An arginine on a loop, with aromatic residues on one side and an isoleucine and a glutamate further along the chain, marks the binding site on the archaeal UPF0179 protein MMINT_15080. The binder is a nanobody of 115 residues. All structures and binding effects described here are computed, and none is measured.

Target sequence: MVVVTLIGEDFAEVGKTFVFRGPITECRDCKLKGICFNLDAGCRYCVKEVRDVHHECRIHEGGVRAAEVEKLNINGAVPKKYALEGSTLSFNPTECSQIGCENYRLCHPTGVTKGMRFKIISADGELDCPAGQRMVKVILE

Starting binder: QLQLVESGGGLVQAGGSMRLSCAASRNFRIYITGWHRQAPGKQRELVAKIALDKTEYADSVKGRFTISRDNTKNTVYLQMNSLKVEDTAVYYCAAEMIIYDVEYWGQGTQVTVSS

Numbering is sequential along each chain and follows no antibody scheme. That arginine, Arg21, meets the binder's third complementarity-determining loop (CDR3), forming a salt bridge with Glu96 and hydrogen bonds with the backbones of Met97 and Ile99. Binder Tyr100 lies against target Phe11, Phe18, Phe20 and His60, while binder Asp101 engages target Val19 and Arg44. CDR1 reaches the target loop running from Arg58 to Glu61. Each candidate is built on and compared with the working design, the best so far.

## Candidate 1

With R26K/E96G/D101S, predicted binding to the target drops. Binder Arg26 in CDR1 originally hydrogen-bonds to the backbone of target Arg58, and the two CDR3 acids pair with target Arg21 and Arg44. The variant cannot be placed reliably. Losing both negative charges is a plausible cause, though no edit is isolated, and the starting design stays.

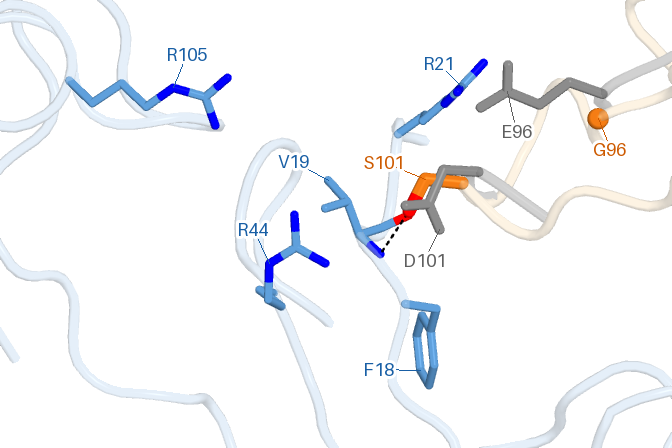
D101S and E96G near target Val19, Arg21 and Arg44, with old side chains in gray, new ones in orange and target residues in blue. Only one of the repeated predictions is pictured each time, with dashes for its possible hydrogen bonds; some don't hold up in repeat predictions, and the text doesn't count them.

## Candidate 2

Consider A51R, which is expected to leave binding about the same. Binder Ala51 in CDR2 has no consistent partner, whereas the long, positive arginine forms a salt bridge with target Glu26. Binder Leu52 also comes against that glutamate. The added contacts bring no clear advantage, and the edit is set aside.

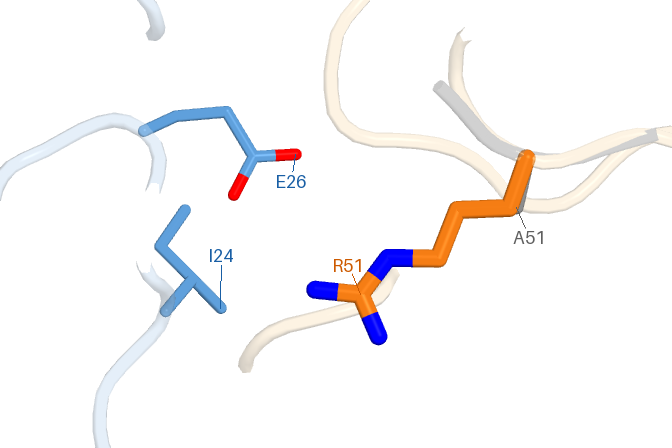
A51R near target Ile24 and Glu26, with the earlier binder overlaid on the new pose.

## Candidate 3

After D101V, the computed affinity is lower. Binder Asp101 hydrogen-bonds to the backbone of target Val19, on a strand, and pairs with target Arg44. The variant's position is uncertain, but valine can supply neither a charge nor a side-chain hydrogen bond, which probably explains the loss. The aspartate stays.

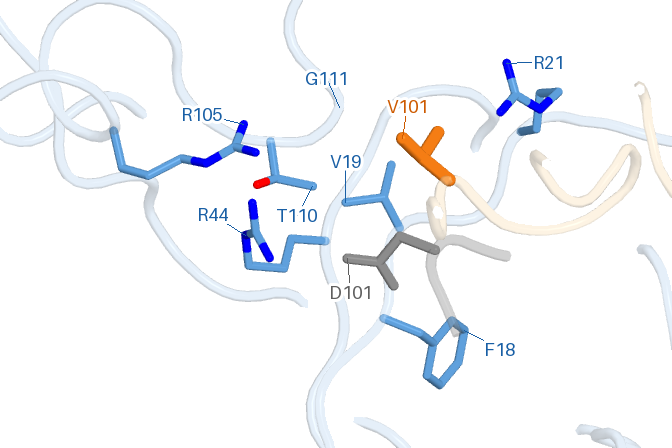
D101V beside target Phe18, Val19, Arg21 and Arg44.

## Candidate 4

The V102L variant is predicted to bind about as tightly as the working design. Binder Val102 in CDR3 rests against target Phe11, and the longer leucine keeps that contact while also reaching target Lys16. Either aliphatic side chain appears adequate here, and valine is retained.

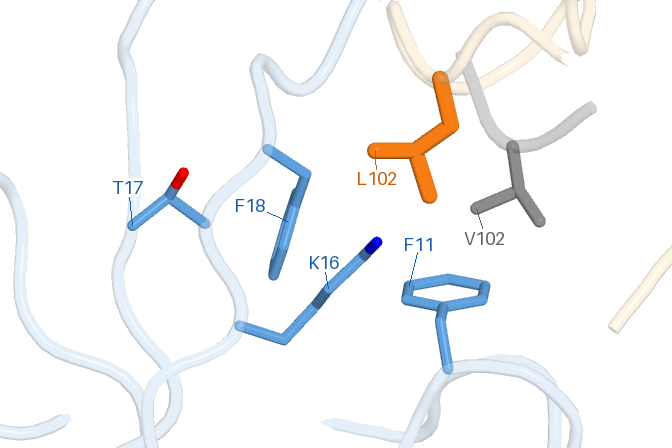
V102L beside target Phe11, Lys16 and Phe18.

## Candidate 5

With E96Y/M97Q/Y100F, modelled binding drops sharply. These CDR3 edits remove the charge facing target Arg21, make the side chain against target His60 more polar, and take the hydroxyl from the ring in the aromatic cluster. No dependable complex emerges to show which matters most, and none is kept.

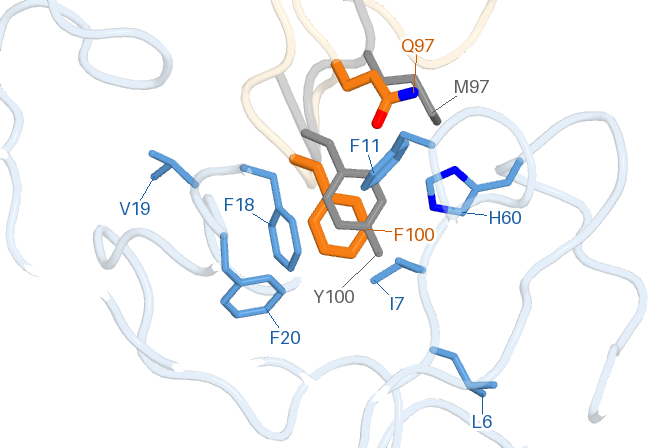
Y100F and M97Q among target Phe11, Phe18, Phe20 and His60.

## Candidate 6

Consider I30G/M97H/I99L, which improves predicted binding. In CDR1, Gly30 replaces isoleucine's packing against target Ile59 with a hydrogen bond between backbones. Binder His97 meets target Phe11, where methionine lay against target His60. Binder Leu99 keeps the backbone bond to target Arg21 and the contact with Ile24, but leaves Phe20.

The whole binder shifts: its Arg29 gains contact with target Arg58 and a salt bridge to Glu61, its Leu52 reaches target Glu26, and its Tyr100 parts from target Phe20. Removing a side chain may let CDR1 approach more closely, but the credit belongs to the set, which is carried forward.

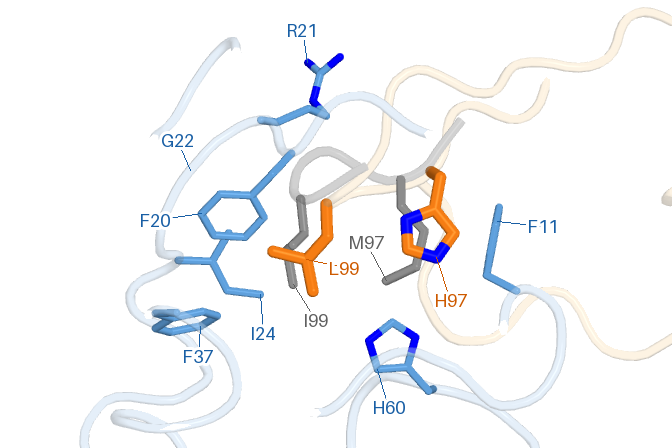
I99L and M97H among target Phe11, Arg21, Ile24 and His60.

## Candidate 7

After N27R/G30N/Y100P, the expected affinity is far lower. In the working design, binder Asn27 touches target Glu61, binder Gly30 bonds to target Ile59, and binder Tyr100 combines aromatic packing with a hydrogen bond to the backbone of target Gly8. Proline removes that aromatic ring and constrains the loop, a likely cost, although the CDR1 edits may contribute. The variant has no reliable placement and is dropped.

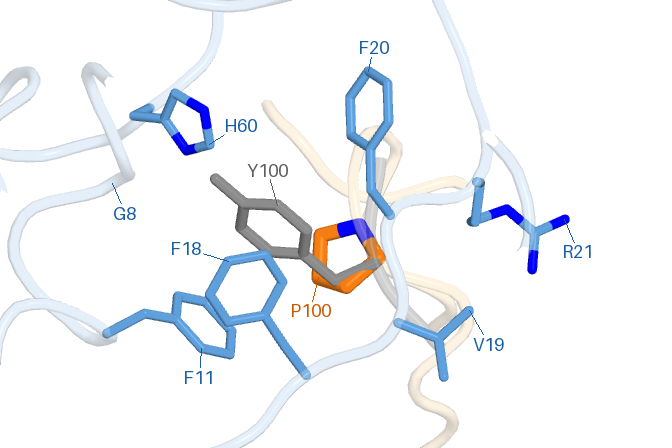
Y100P near target Gly8, Phe11, Phe18 and His60, with the variant overlaid on the earlier pose.

## Candidate 8

The N27R/L52N/I98Y variant is modelled to bind much less tightly than the working design. The replaced residues, one in each CDR, contact target Glu61, Glu26 and Ile24, respectively. A tyrosine might crowd the space beside Ile24, but the new geometry is too uncertain to assign a cause. The working design is unchanged.

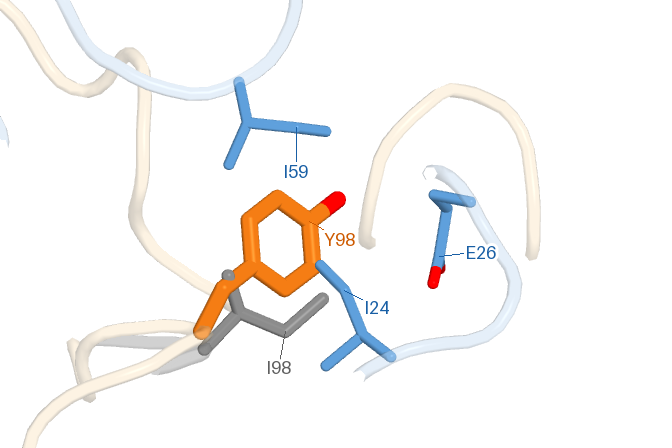
I98Y near target Ile24, Glu26 and Ile59.

## Candidate 9

With N27S/L99V/Y100K, computed binding falls steeply. The first two edits shorten side chains that touch target Glu61 and Ile24. The third substitutes a flexible, charged lysine for the ring against target Phe11, Phe18 and His60, plausibly a poor match for that largely nonpolar patch. No trustworthy pose results, and the edits are discarded.

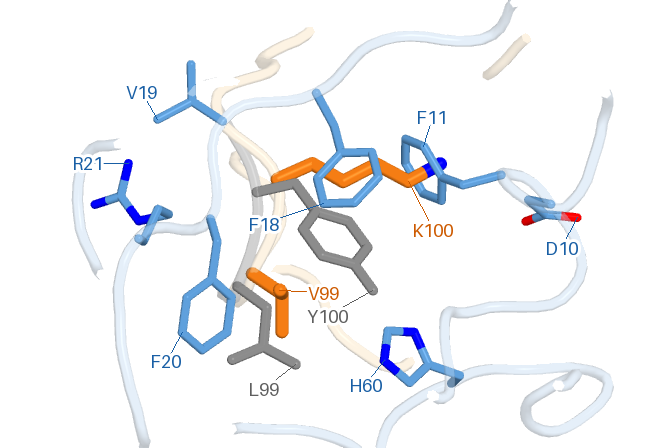
Y100K and L99V near target Phe11, Phe18, Arg21 and His60, with the variant overlaid on the earlier pose.

## Candidate 10

Consider L99Q/Y100W/D101I, which is predicted to worsen binding greatly. It puts a polar amide beside target Ile24, enlarges the ring in the aromatic cluster and removes the acid paired with target Arg44. The binding mode is unresolved, and the set is rejected. Since replacing binder Asp101 is already unfavorable alone, this says little about tryptophan itself.

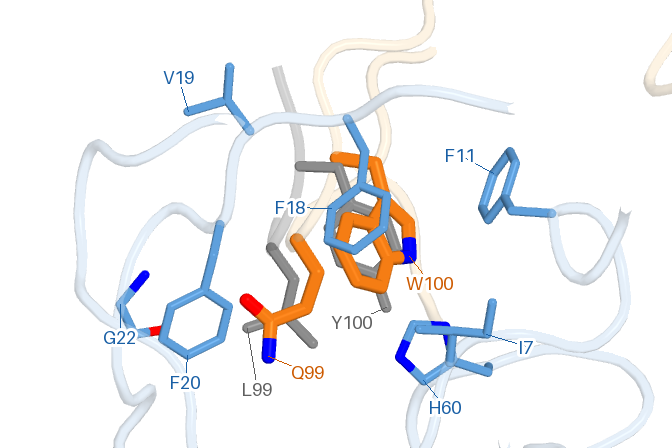
Y100W and L99Q among target Phe11, Phe18, Phe20 and His60.

## Candidate 11

After L52N, the modelled affinity is about the same. In CDR2, asparagine's amide hydrogen-bonds to target Glu26 in place of leucine's packing, while binder Arg29 loses its salt bridge to target Glu61. These changes may offset each other, and the edit is not adopted here. Its neutrality suggests that candidate 8 suffers from its other edits or their combination.

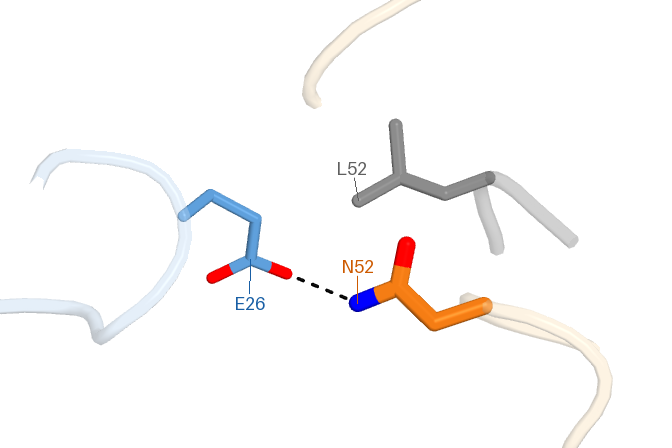
L52N beside target Glu26.

## Candidate 12

The G30M variant is expected to bind far less tightly than the working design. Binder Gly30 lies close enough to target Ile59 for their backbones to bond, and with methionine no clear arrangement is found. Isoleucine fits here in the starting pose, so the inference is that the shifted pose leaves little room for bulk. Glycine stays.

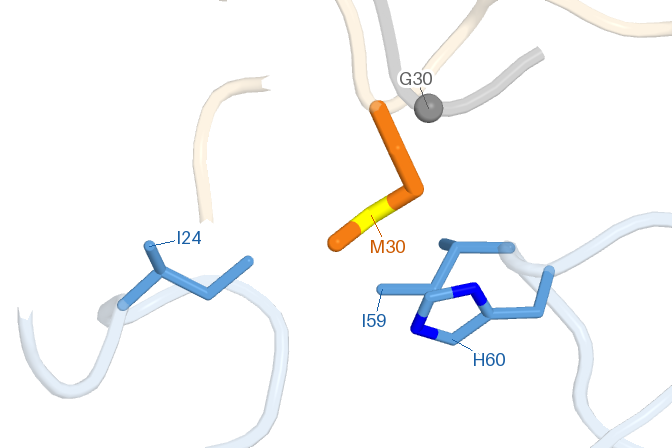
G30M near target Ile24, Ile59 and His60.

## Candidate 13

With R29Y/H97Y/L99W, predicted binding drops by a wide margin. Binder Arg29 runs along target Cys57, Arg58 and Ile59 and forms a salt bridge with Glu61 that tyrosine cannot reproduce. The larger CDR3 rings may also crowd the surface near target Phe11 and Ile24. Without a dependable structure, neither explanation can be singled out, and the candidate is dropped.

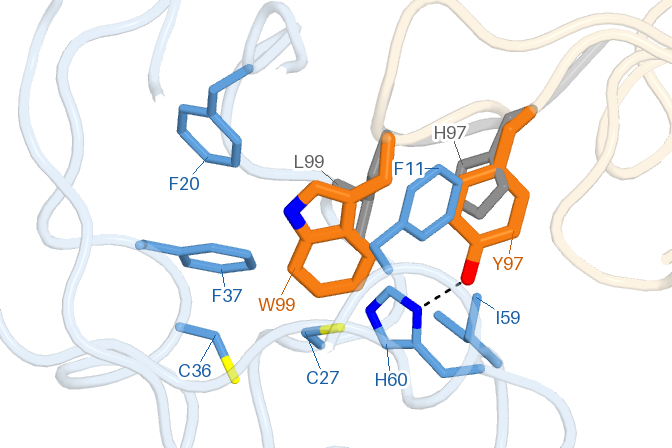
L99W and H97Y among target Phe11, Phe20, Phe37 and His60.

## Candidate 14

Consider L52N/E56D/I98L, which improves computed binding. Binder Asn52 both hydrogen-bonds to and rests against target Glu26. Binder Leu98, branching further from the backbone than isoleucine, keeps target Ile24 and also reaches Glu26. Position 56 in CDR2 has no persistent contact before or after. In CDR1, the Asn27 backbone gains a hydrogen bond to target Glu61, while Arg29 gives up its links to target Arg58 and Glu61.

Because L52N alone is neutral, the gain appears to need at least one other edit, perhaps through fuller packing around target Glu26. All three enter the working design.

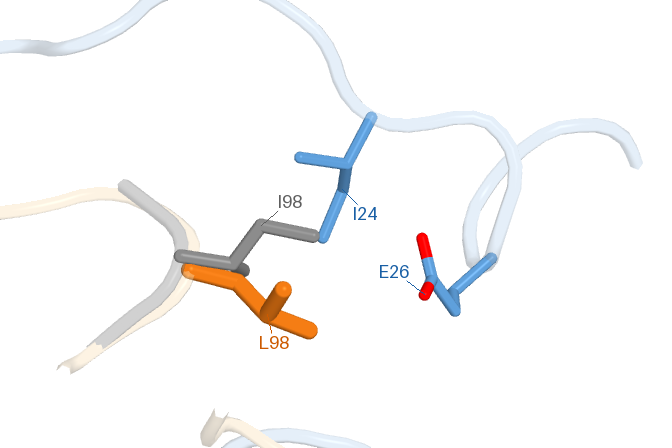
I98L beside target Ile24 and Glu26, with the earlier binder overlaid on the new pose.

## Candidate 15

After G30A/H97M/L98I, the predicted affinity is lower. Binder Ala30 contacts target Ile59, which glycine by now only grazes, and binder Met97 preserves histidine's contacts with target Phe11 and Arg21. Binder Ile98, however, leaves target Glu26 and merely brushes Arg21 and Ile24. Binder Asn52 also loses its packing against that glutamate, and binder Tyr100 loses target Gly8 and His60. This loosening probably outweighs the packing gained elsewhere, and the edits are not kept.

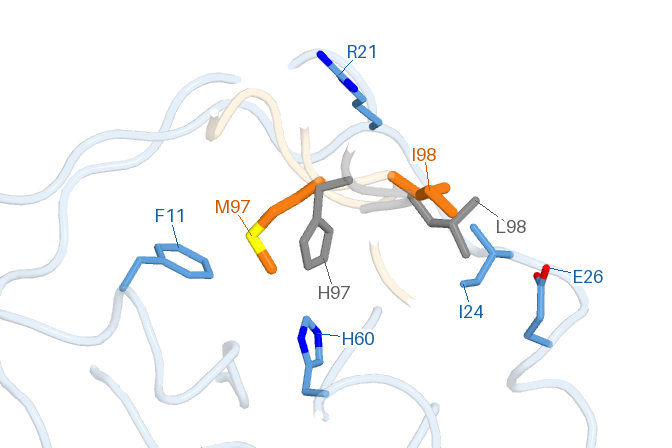
H97M and L98I near target Phe11, Arg21, Ile24 and Glu26.

## Candidate 16

The A51R variant is modelled to bind more tightly than the working design. Arginine again gives this otherwise unengaged CDR2 position a salt bridge to target Glu26, with no other contact changes. The same edit is neutral in candidate 2, so its value depends on the surrounding design. Binder Asn52 and Leu98 may now hold the glutamate in a better position for pairing. Arg51 is carried forward.

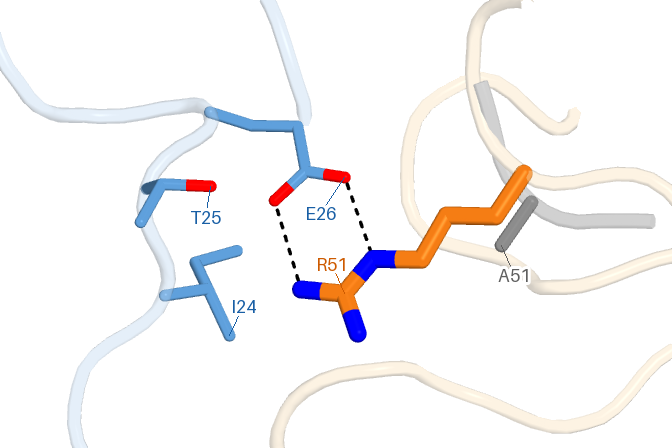
A51R beside target Ile24, Thr25 and Glu26.

## Candidate 17

With G30A/R51L/L98I, expected binding drops sharply. Binder Ala30 again meets target Ile59, but target Glu26 is largely released: binder Leu51 cannot form the salt bridge and scarcely reaches it, while binder Ile98 and Asn52 no longer lie against it. The fall is larger than in candidate 15, which shares G30A/L98I, consistent with an added cost for losing the charge. The working design stands.

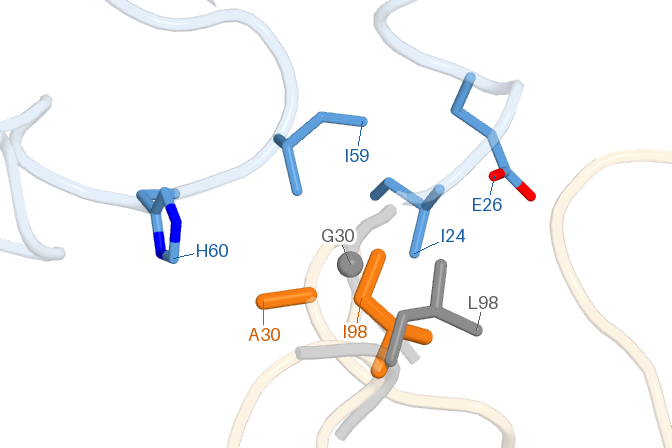
L98I and G30A near target Ile24, Glu26, Ile59 and His60.

## Candidate 18

Consider T33G/R51E/H97F, which worsens predicted binding. Position 33 in CDR1 makes no lasting contact in either form. Binder Glu51 loses the bridge to target Glu26 and may be repelled by it. Binder Phe97 exchanges target Phe11 and the bond to Arg21 for packing against Ile59 and His60, while binder Asn27 and Asn52 also lose packing. The charge reversal is a likely contributor but is not isolated, and none of the edits is kept.

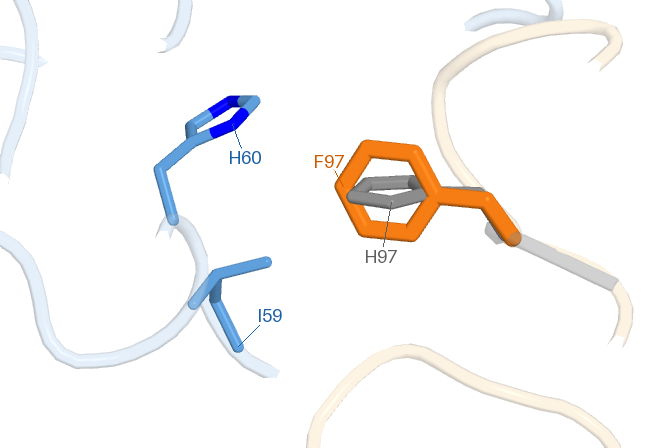
H97F beside target Ile59 and His60, with the earlier binder overlaid on the new pose.

## Final design and target preferences

The best design is candidate 16, which carries I30G/A51R/L52N/E56D/M97H/I98L/I99L. It is predicted to bind far better than the start, through a confidently modelled interface.

Final binder: QLQLVESGGGLVQAGGSMRLSCAASRNFRGYITGWHRQAPGKQRELVAKIRNDKTDYADSVKGRFTISRDNTKNTVYLQMNSLKVEDTAVYYCAAEHLLYDVEYWGQGTQVTVSS

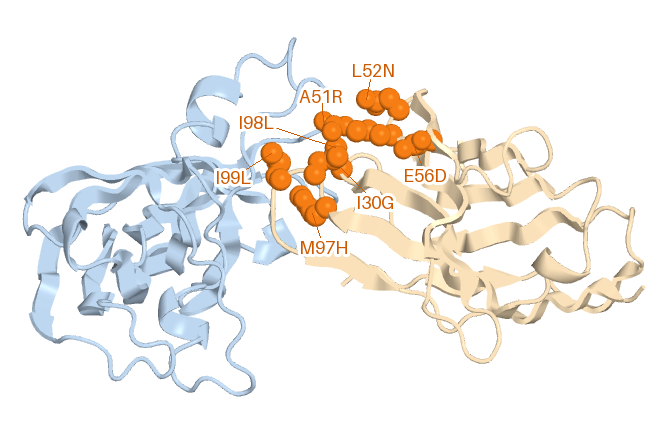
The final complex, with the target in pale blue, the binder in pale orange and side chains that differ from the start as orange spheres.

The predictions favor an interface carried by CDR3, with backbone hydrogen bonds to target Val19 and Arg21 and acids at binder positions 96 and 101 facing target Arg21 and Arg44. Of these acids, only Asp101 is tested alone. Between them, binder His97 meets target Phe11, binder Leu98 and Leu99 cover target Ile24, and binder Tyr100 occupies the aromatic cluster. Every replacement of that tyrosine fares much worse, though always alongside other edits. Binder position 102 accepts valine or leucine.

Outside CDR3, the predictions favor glycine at binder position 30 in the shifted pose, and Arg51 with Asn52 around target Glu26, where the salt bridge helps only in the remodelled design. They disfavor bulk at position 30, an uncharged residue at 101 and, in combined edits, removing the positive charge at 51 or adding large aromatic rings at positions 96 to 99.